User: The target is a STAS domain-containing protein from Streptomyces.

Target sequence: MPPLYTDALLRIWHTADPPGLRLAGQVDMTNQSALMHHLLAVDAPPDDITLDLTEVTFFSFASLHALAAFAQALGPVQRLILHTRTPVIADMLLACGWNRPELPLTLLEEIPDD

Starting antibody Fv, with heavy (HC) and light (LC) chains each numbered sequentially: VH: EVQLVESGGGLVQPGRSLTLSCGASGFTFDDYFMHWVRQAPGKGLEWVSGIFQFGYYKGYADSVKGRFIISRDNAKNSLYLHMRSLTAEDTALYYCAKIEFGFDSADFRIDYWGQGTLVTVSS VL: QSVLTQPPSVSAAPGQKVAISCSGSTSNIGLFAVSWYQQFPGTAPKLLLYDTNKRPSGIPDRFSGSKSGTSATLGITGLQTGDEAVYFCSTLDDSSNRWLFGGGTKLTVL

Computed backbone of the complex, before any changes:
């Protein structure tokens, strides 16, 4: 299926099962608005929203803060699930305090084959 | 009381290697990310490198990337900077810095600095 | 090339006021809060302002900060000879996830 969004740095696809988005490339200020637009359009309630970051090579701090703000605005039965293959995103979330238990944000870390 | 004590500086010849250490006390070291910041004599501050709590996210200034390696040992409350291929432009006082983050405003600030350890690269 | 630009020096008489500028870009000052550091000769820097305009405990209210667009400003009123120092701005740059310092501004109180 073609991506929902393409620029020089980032591609975004819709995912249906689980509902959410898949990202490839780099997320920064030049594409953050597009990411939030498509993320807000995900038709998931009452299901959690999954953001597949396994092919993301760069994630700016402002864009992670925007994801945390999005998660904070979710209803009481939804979480934002971040799917990663490296511990780098986990380290960034911890550094910024986005691992707070009241924030409906869950990190799903896939252990890479070495 | 928060203390950051740098060590390992000295006089080295160009092309050689040196490892700096920073011993931390008075706070839960594992909860904070750390920076190295340097200041050449009579010059301004330059961010050199940063490392997050788990030690997986590491950042480097362009001037040192590929030559310097930052690391931490959370069991020893210690931060390290391994410097290779040193040049005269690396001559500076090197500060260990504790970073505080303001969650609601994405405010990153250095709330504590060490006293620095001097690295002089000279033939 | 992400750079924070400060004037190299400013001066004013005791009791007067100064403003120290810090110019950046949309990827740094335009997005993030600015911190300011004060450094006296022979000493480590210390935090002067954080979150653009907030003072740590012990910093008097004659030190103030603001930002507009891609520029930040440190304001000092009621200048004292003890305010002679170098002042640095700092912020994060989103395009690289790197921390930036301005070149520093030497304040002389004449």

Advisor: All structures and binding changes here are computed predictions, not measurements.

User: The first step changes HC Phe33 to Trp and LC Trp99 to Leu. The old residues touch target Ala95 and Phe61, respectively. Could this weaken the interaction?

Advisor: Unlikely; it should strengthen it, so this becomes the parent for the next step. HC Trp33 meets target Phe61, while LC Leu99 has no stable contact. Aromatic packing seems to pass between the chains, though neither replacement can be credited alone.

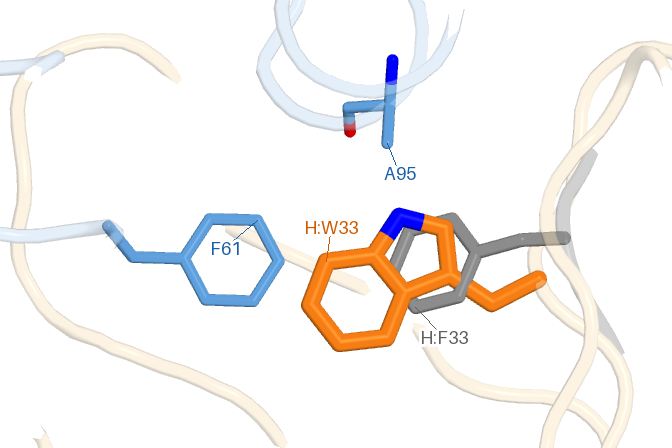
HC Phe33 to Trp near target Phe61 and Ala95, with the old side chain gray, the new orange and target residues blue. Dashes in these pictures mark polar contacts in a single prediction; the discussion ignores those that don't recur across predictions.

User: HC Phe52 lies against target Phe61, Asp91, Met92 and Ala95, HC Phe54 meets Asp91 and Leu94, and LC Phe32 grazes Ala62. Can HC Phe52 to Tyr, HC Phe54 to Arg and LC Phe32 to Tyr be regarded as beneficial?

Advisor: Yes, a benefit is predicted, and all carry forward. HC Arg54 forms salt bridges with target Asp91 and Glu109 and hydrogen-bonds to Pro87's backbone. HC Tyr52 covers target Val88, Asp91 and Met92, while LC Tyr32 contacts Phe61 and bonds to Ala62's backbone. Complementary charge and added hydrogen bonds plausibly contribute.

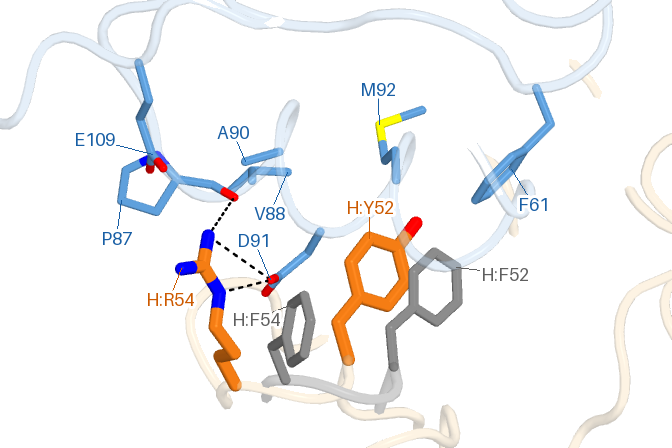
HC Phe52 to Tyr and Phe54 to Arg amid target Pro87, Val88, Asp91, Met92 and Glu109.

User: HC Arg54 holds those salt bridges, and HC Phe108 rests on target Phe61. Would HC Arg54 to Asn with HC Phe108 to Gln be a step backward?

Advisor: Yes, predicted binding worsens greatly, so the parent stays. The antibody docks differently, with neither new residue keeping a contact. Losing both charge pairing and aromatic packing may be responsible.

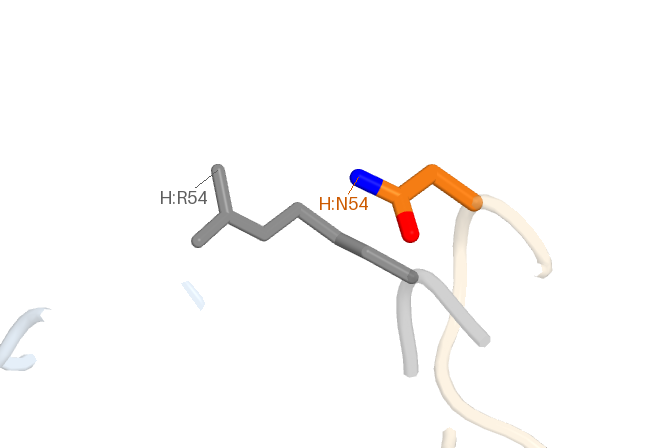
HC Arg54 to Asn, with the parent overlaid on the new pose.

User: HC Tyr52 covers target Val88, Asp91 and Met92, and HC Tyr56 touches Pro87. Briefly: HC Tyr52 to Lys plus HC Tyr56 to Leu, and binding?

Advisor: Severely impaired in the prediction; neither is kept. The binder shifts, HC Lys52 and Leu56 only brush target Leu94 and Asp114, and HC Arg54 loses its bridge to Asp91. The rings probably help seat this loop against the target helix.

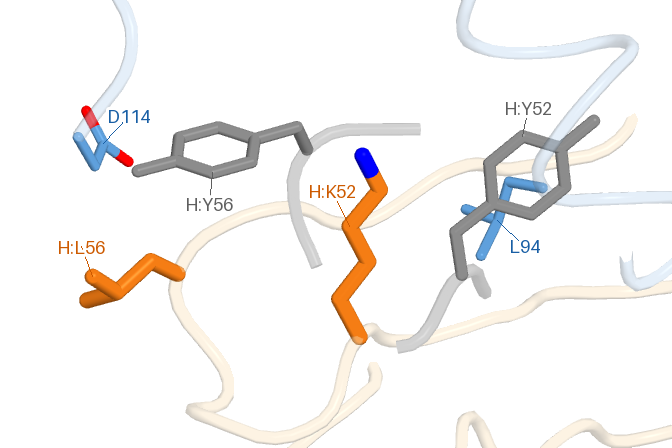
HC Tyr52 to Lys and Tyr56 to Leu near target Leu94 and Asp114, with the parent overlaid on the new pose.

User: LC Asp94 hydrogen-bonds to target Ser60 and Met29's backbone, close to the like-charged Asp28. Could LC Asp94 to Met, with the salt-bridging HC Arg54 to Val, weaken the interaction?

Advisor: Yes, it likely weakens it sharply, and the parent stands. No reliable pose emerges, but hydrophobic side chains presumably cannot replace those polar bonds.

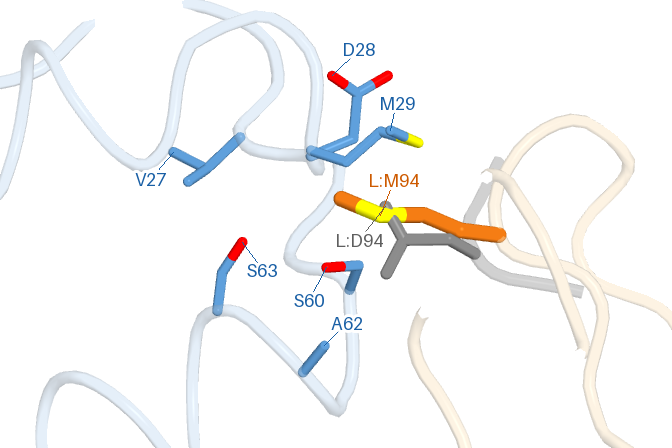
LC Asp94 to Met, overlaid on the parent's pose near target Asp28, Met29 and Ser60.

User: HC Tyr52 sits on the helix bearing target Asp91, and LC Ser95 grazes target Phe58. Can HC Tyr52 to Asp with LC Ser95 to Thr be considered beneficial?

Advisor: No, the pair is predicted to be highly detrimental and is dropped. The binder's placement is uncertain, although trading a ring for an acid beside target Asp91 could cost packing and add repulsion.

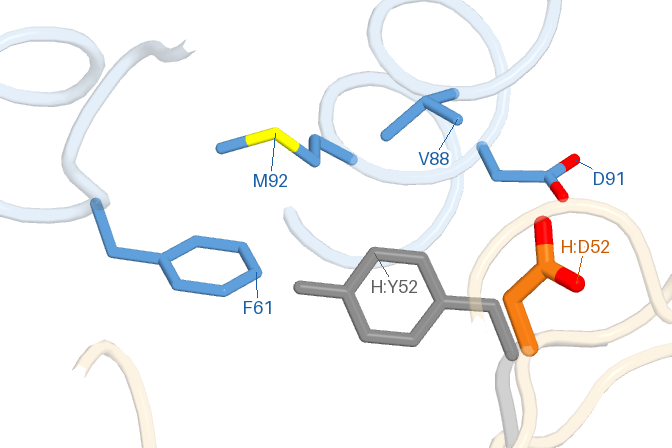
HC Tyr52 to Asp, overlaid on the parent's pose near target Phe61, Val88, Asp91 and Met92.

User: HC Gly102 has no regular contact, while LC Asn97 lies along target Phe58 to Phe61, bonding to the backbone of Phe59 and Phe61. Would HC Gly102 to Asn with LC Asn97 to Ile be a setback?

Advisor: Yes, modelled binding becomes far worse, so the parent remains. Neither new residue engages the target, and HC Arg54 loses its bridge to target Asp91. Isoleucine's side chain cannot hydrogen-bond, which probably releases the target loop.

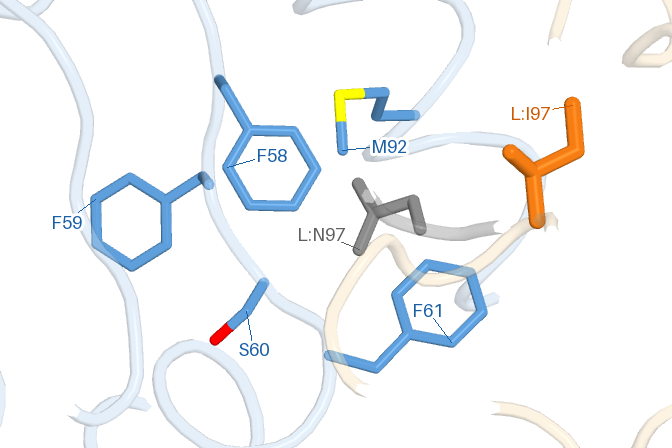
LC Asn97 to Ile beside target Phe58, Phe59, Ser60 and Phe61.

User: HC Phe101 contacts target Ala95 and Cys96, LC Tyr32 holds Phe61 and Ala62, and LC Ser96 skims Phe58. What do HC Phe101 to Leu, LC Tyr32 to Arg and LC Ser96 to Asp do to binding?

Advisor: They are expected to impair it greatly and are discarded. HC Leu101 keeps the old contacts and adds target Phe61, and LC Asp96 still skims Phe58. LC Arg32, however, loses the packing and hydrogen bond at target Ala62, which is one possible cause.

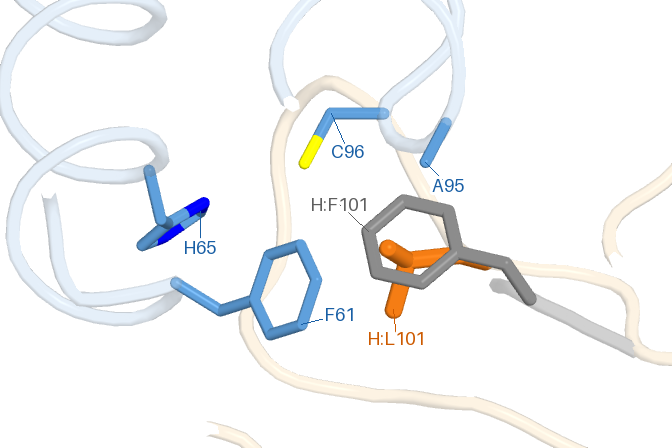
HC Phe101 to Leu among target Phe61, His65, Ala95 and Cys96.

User: LC Leu92 touches target Phe61, and LC Asp94 bonds to Met29 and Ser60. Could LC Leu92 to Tyr with LC Asp94 to Thr weaken the interaction?

Advisor: Yes, it likely weakens it severely; the parent is unchanged. Crowding near target Phe61 or disrupted hydrogen bonds might explain it, but the pose is too uncertain to tell.

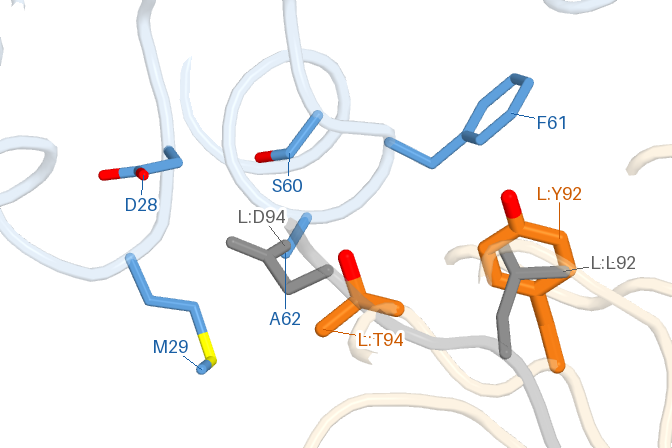
LC Asp94 to Thr and Leu92 to Tyr near target Asp28, Met29, Ser60 and Phe61.

User: HC Gln53 lightly touches target Asp91, Leu94 and Ala95, and HC Gly55 grazes Asp91. Can HC Gln53 to Tyr with HC Gly55 to Arg be regarded as helpful?

Advisor: No, they are computed to be very harmful and are left behind. There is no dependable structure to explain why. Perhaps this loop needs glycine's flexibility or cannot fit the added bulk.

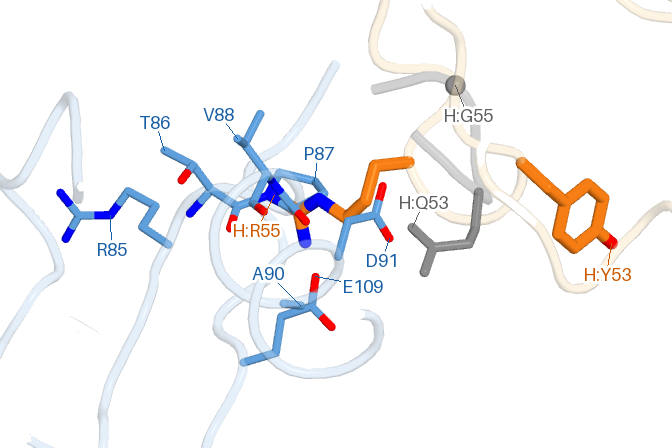
HC Gln53 to Tyr and Gly55 to Arg, overlaid on the parent's pose near target Pro87, Asp91 and Glu109.

User: HC Phe101 meets target Ala95 and Cys96, HC Gly102 lacks a partner, and LC Asp94 bonds to target Met29 and Ser60. Would HC Phe101 to Tyr, HC Gly102 to Glu and LC Asp94 to Glu be a step backward?

Advisor: Yes, predicted binding worsens, and the parent stays. LC Glu94 preserves the hydrogen bonds, HC Glu102 finds no partner, and HC Tyr101 keeps target Cys96 but loses Ala95. A hydroxyl may suit that nonpolar patch poorly.

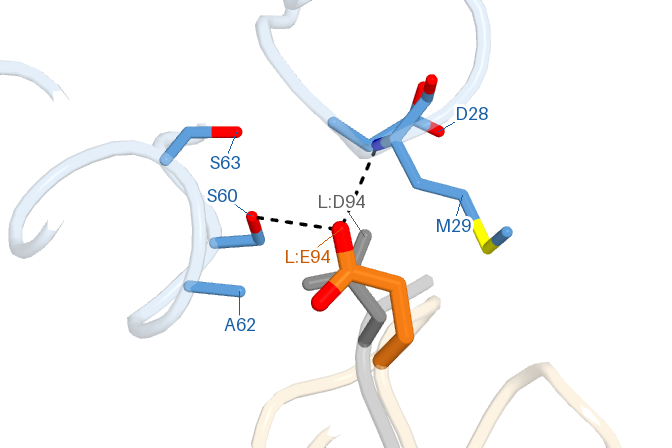
LC Asp94 to Glu near target Asp28, Met29 and Ser60.

User: HC Trp33 rests on target Phe61, and LC Ser96 skims Phe58. Could HC Trp33 to Phe with LC Ser96 to Thr weaken the interaction?

Advisor: Unlikely; it should strengthen it, giving a new parent. The restored HC Phe33 now contacts target Phe61, Asp91, Met92 and Ala95, while LC Thr96 still only skims Phe58. The smaller ring may fit better among its altered neighbours, though its effect is not isolated.

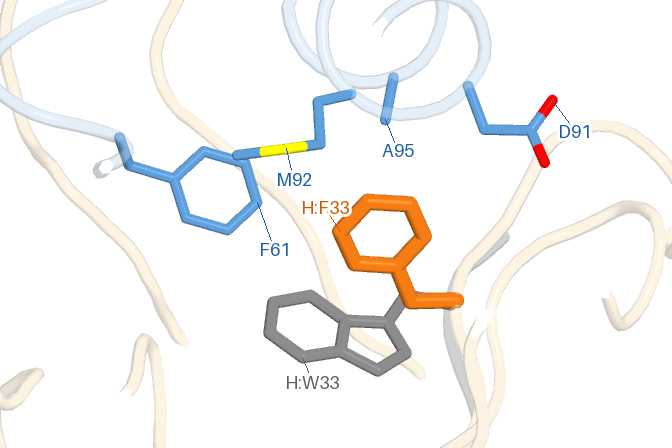
HC Trp33 to Phe among target Phe61, Asp91, Met92 and Ala95.

User: HC Ala106 just reaches target His65, and LC Leu31 lies against Met29. Briefly: HC Ala106 to Leu plus LC Leu31 to Ser, and binding?

Advisor: Improved in the prediction, and both are kept. HC Leu106 nestles against target Ala62, His65 and Trp98, HC Asp104 gains a salt bridge to Arg100, and HC Phe108 reaches Cys96. These gains probably outweigh LC Ser31's fainter contact with target Met29 and HC Phe103's loss of Trp98.

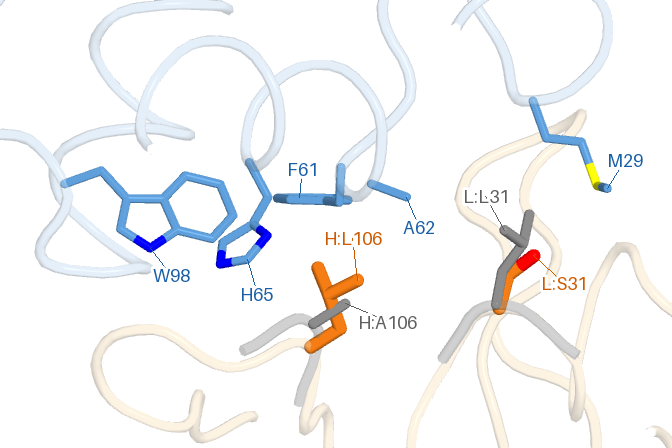
HC Ala106 to Leu and LC Leu31 to Ser with target Met29, Ala62, His65 and Trp98.

User: HC Tyr56 touches target Pro87, HC Phe108 contacts Phe61 and Cys96, and LC Asp94 bonds to Met29 and Ser60. Can HC Tyr56 to Leu, HC Phe108 to Val and LC Asp94 to Ser count as beneficial?

Advisor: No, they are predicted to be strongly detrimental, and none is retained. HC Leu56 still touches target Pro87, but HC Val108 loses its packing and LC Ser94 its hydrogen bonds. Those two side chains are probably too short.

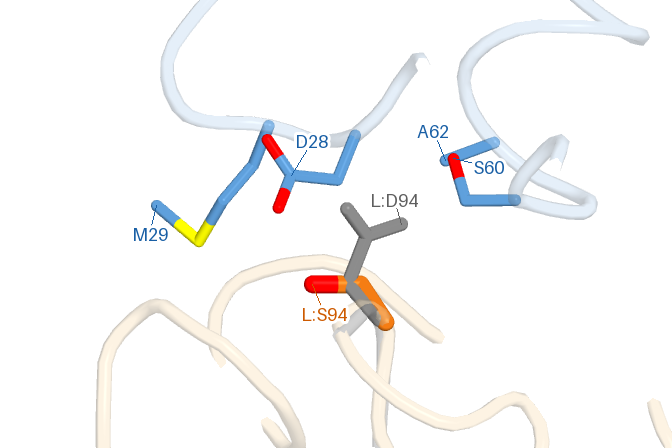
LC Asp94 to Ser near target Asp28, Met29, Ser60 and Ala62.

User: HC Arg54 pairs with target Asp91 and Glu109, HC Phe101 covers Phe61, Ala95 and Cys96, and LC Asp94 holds Met29 and Ser60. Would HC Arg54 to His, HC Phe101 to Gln and LC Asp94 to Leu set the binder back?

Advisor: Yes, expected binding falls steeply, so the parent stands. No trustworthy pose results, possibly because salt bridges, nonpolar packing and hydrogen bonds are disturbed together.

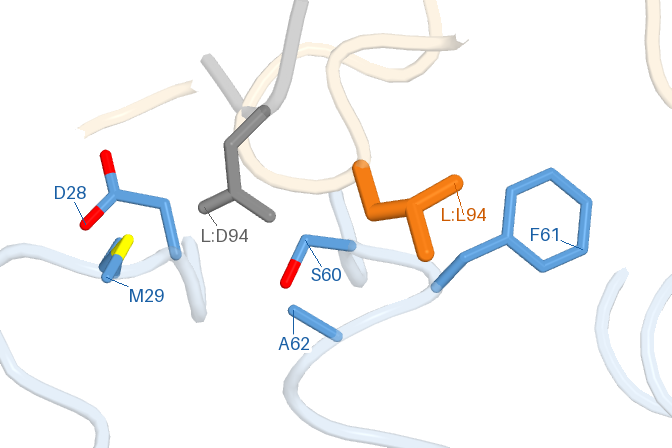
LC Asp94 to Leu near target Asp28, Met29, Ser60 and Phe61.

User: Which design is best overall?

Advisor: The parent formed by HC Ala106 to Leu and LC Leu31 to Ser, which is predicted to bind far better than the start and has a confidently modelled interface. It also carries HC Tyr52 and Arg54, and LC Tyr32, Thr96 and Leu99.

Its sequence: VH: EVQLVESGGGLVQPGRSLTLSCGASGFTFDDYFMHWVRQAPGKGLEWVSGIYQRGYYKGYADSVKGRFIISRDNAKNSLYLHMRSLTAEDTALYYCAKIEFGFDSLDFRIDYWGQGTLVTVSS VL: QSVLTQPPSVSAAPGQKVAISCSGSTSNIGSYAVSWYQQFPGTAPKLLLYDTNKRPSGIPDRFSGSKSGTSATLGITGLQTGDEAVYFCSTLDDSTNRLLFGGGTKLTVL

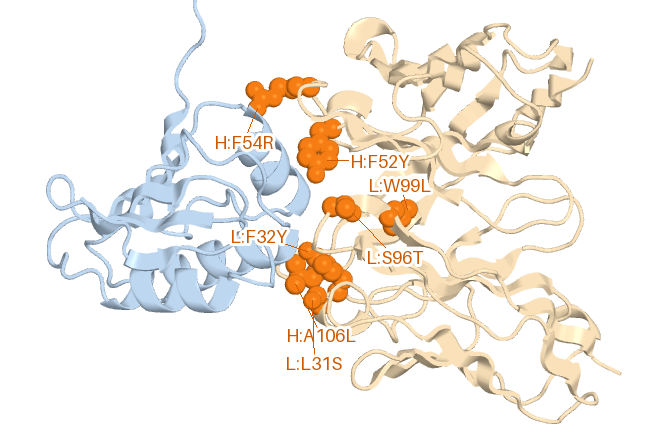
The whole final complex, with the target pale blue, the binder pale orange and side chains that differ from the start as orange spheres.

User: What does this target want from a binder?

Advisor: The predictions favor aromatic rings at HC 33, 52, 101 and 108, around target Phe61 and the helix spanning Val88 to Cys96, plus leucine at HC 106 against target His65 and Trp98. They also favor specific polar partners: HC Arg54 for target Asp91 and Glu109, HC Asp104 for target Arg100, and LC Tyr32, Asp94 and Asn97 for the target's exposed backbone.

They disfavor stripping those rings, removing the positive charge at HC 54, adding bulk at HC 53 and 55, shortening LC Asp94, or making LC 94 or 97 hydrophobic. Because the replacements come in groups, each preference for a single position remains an inference.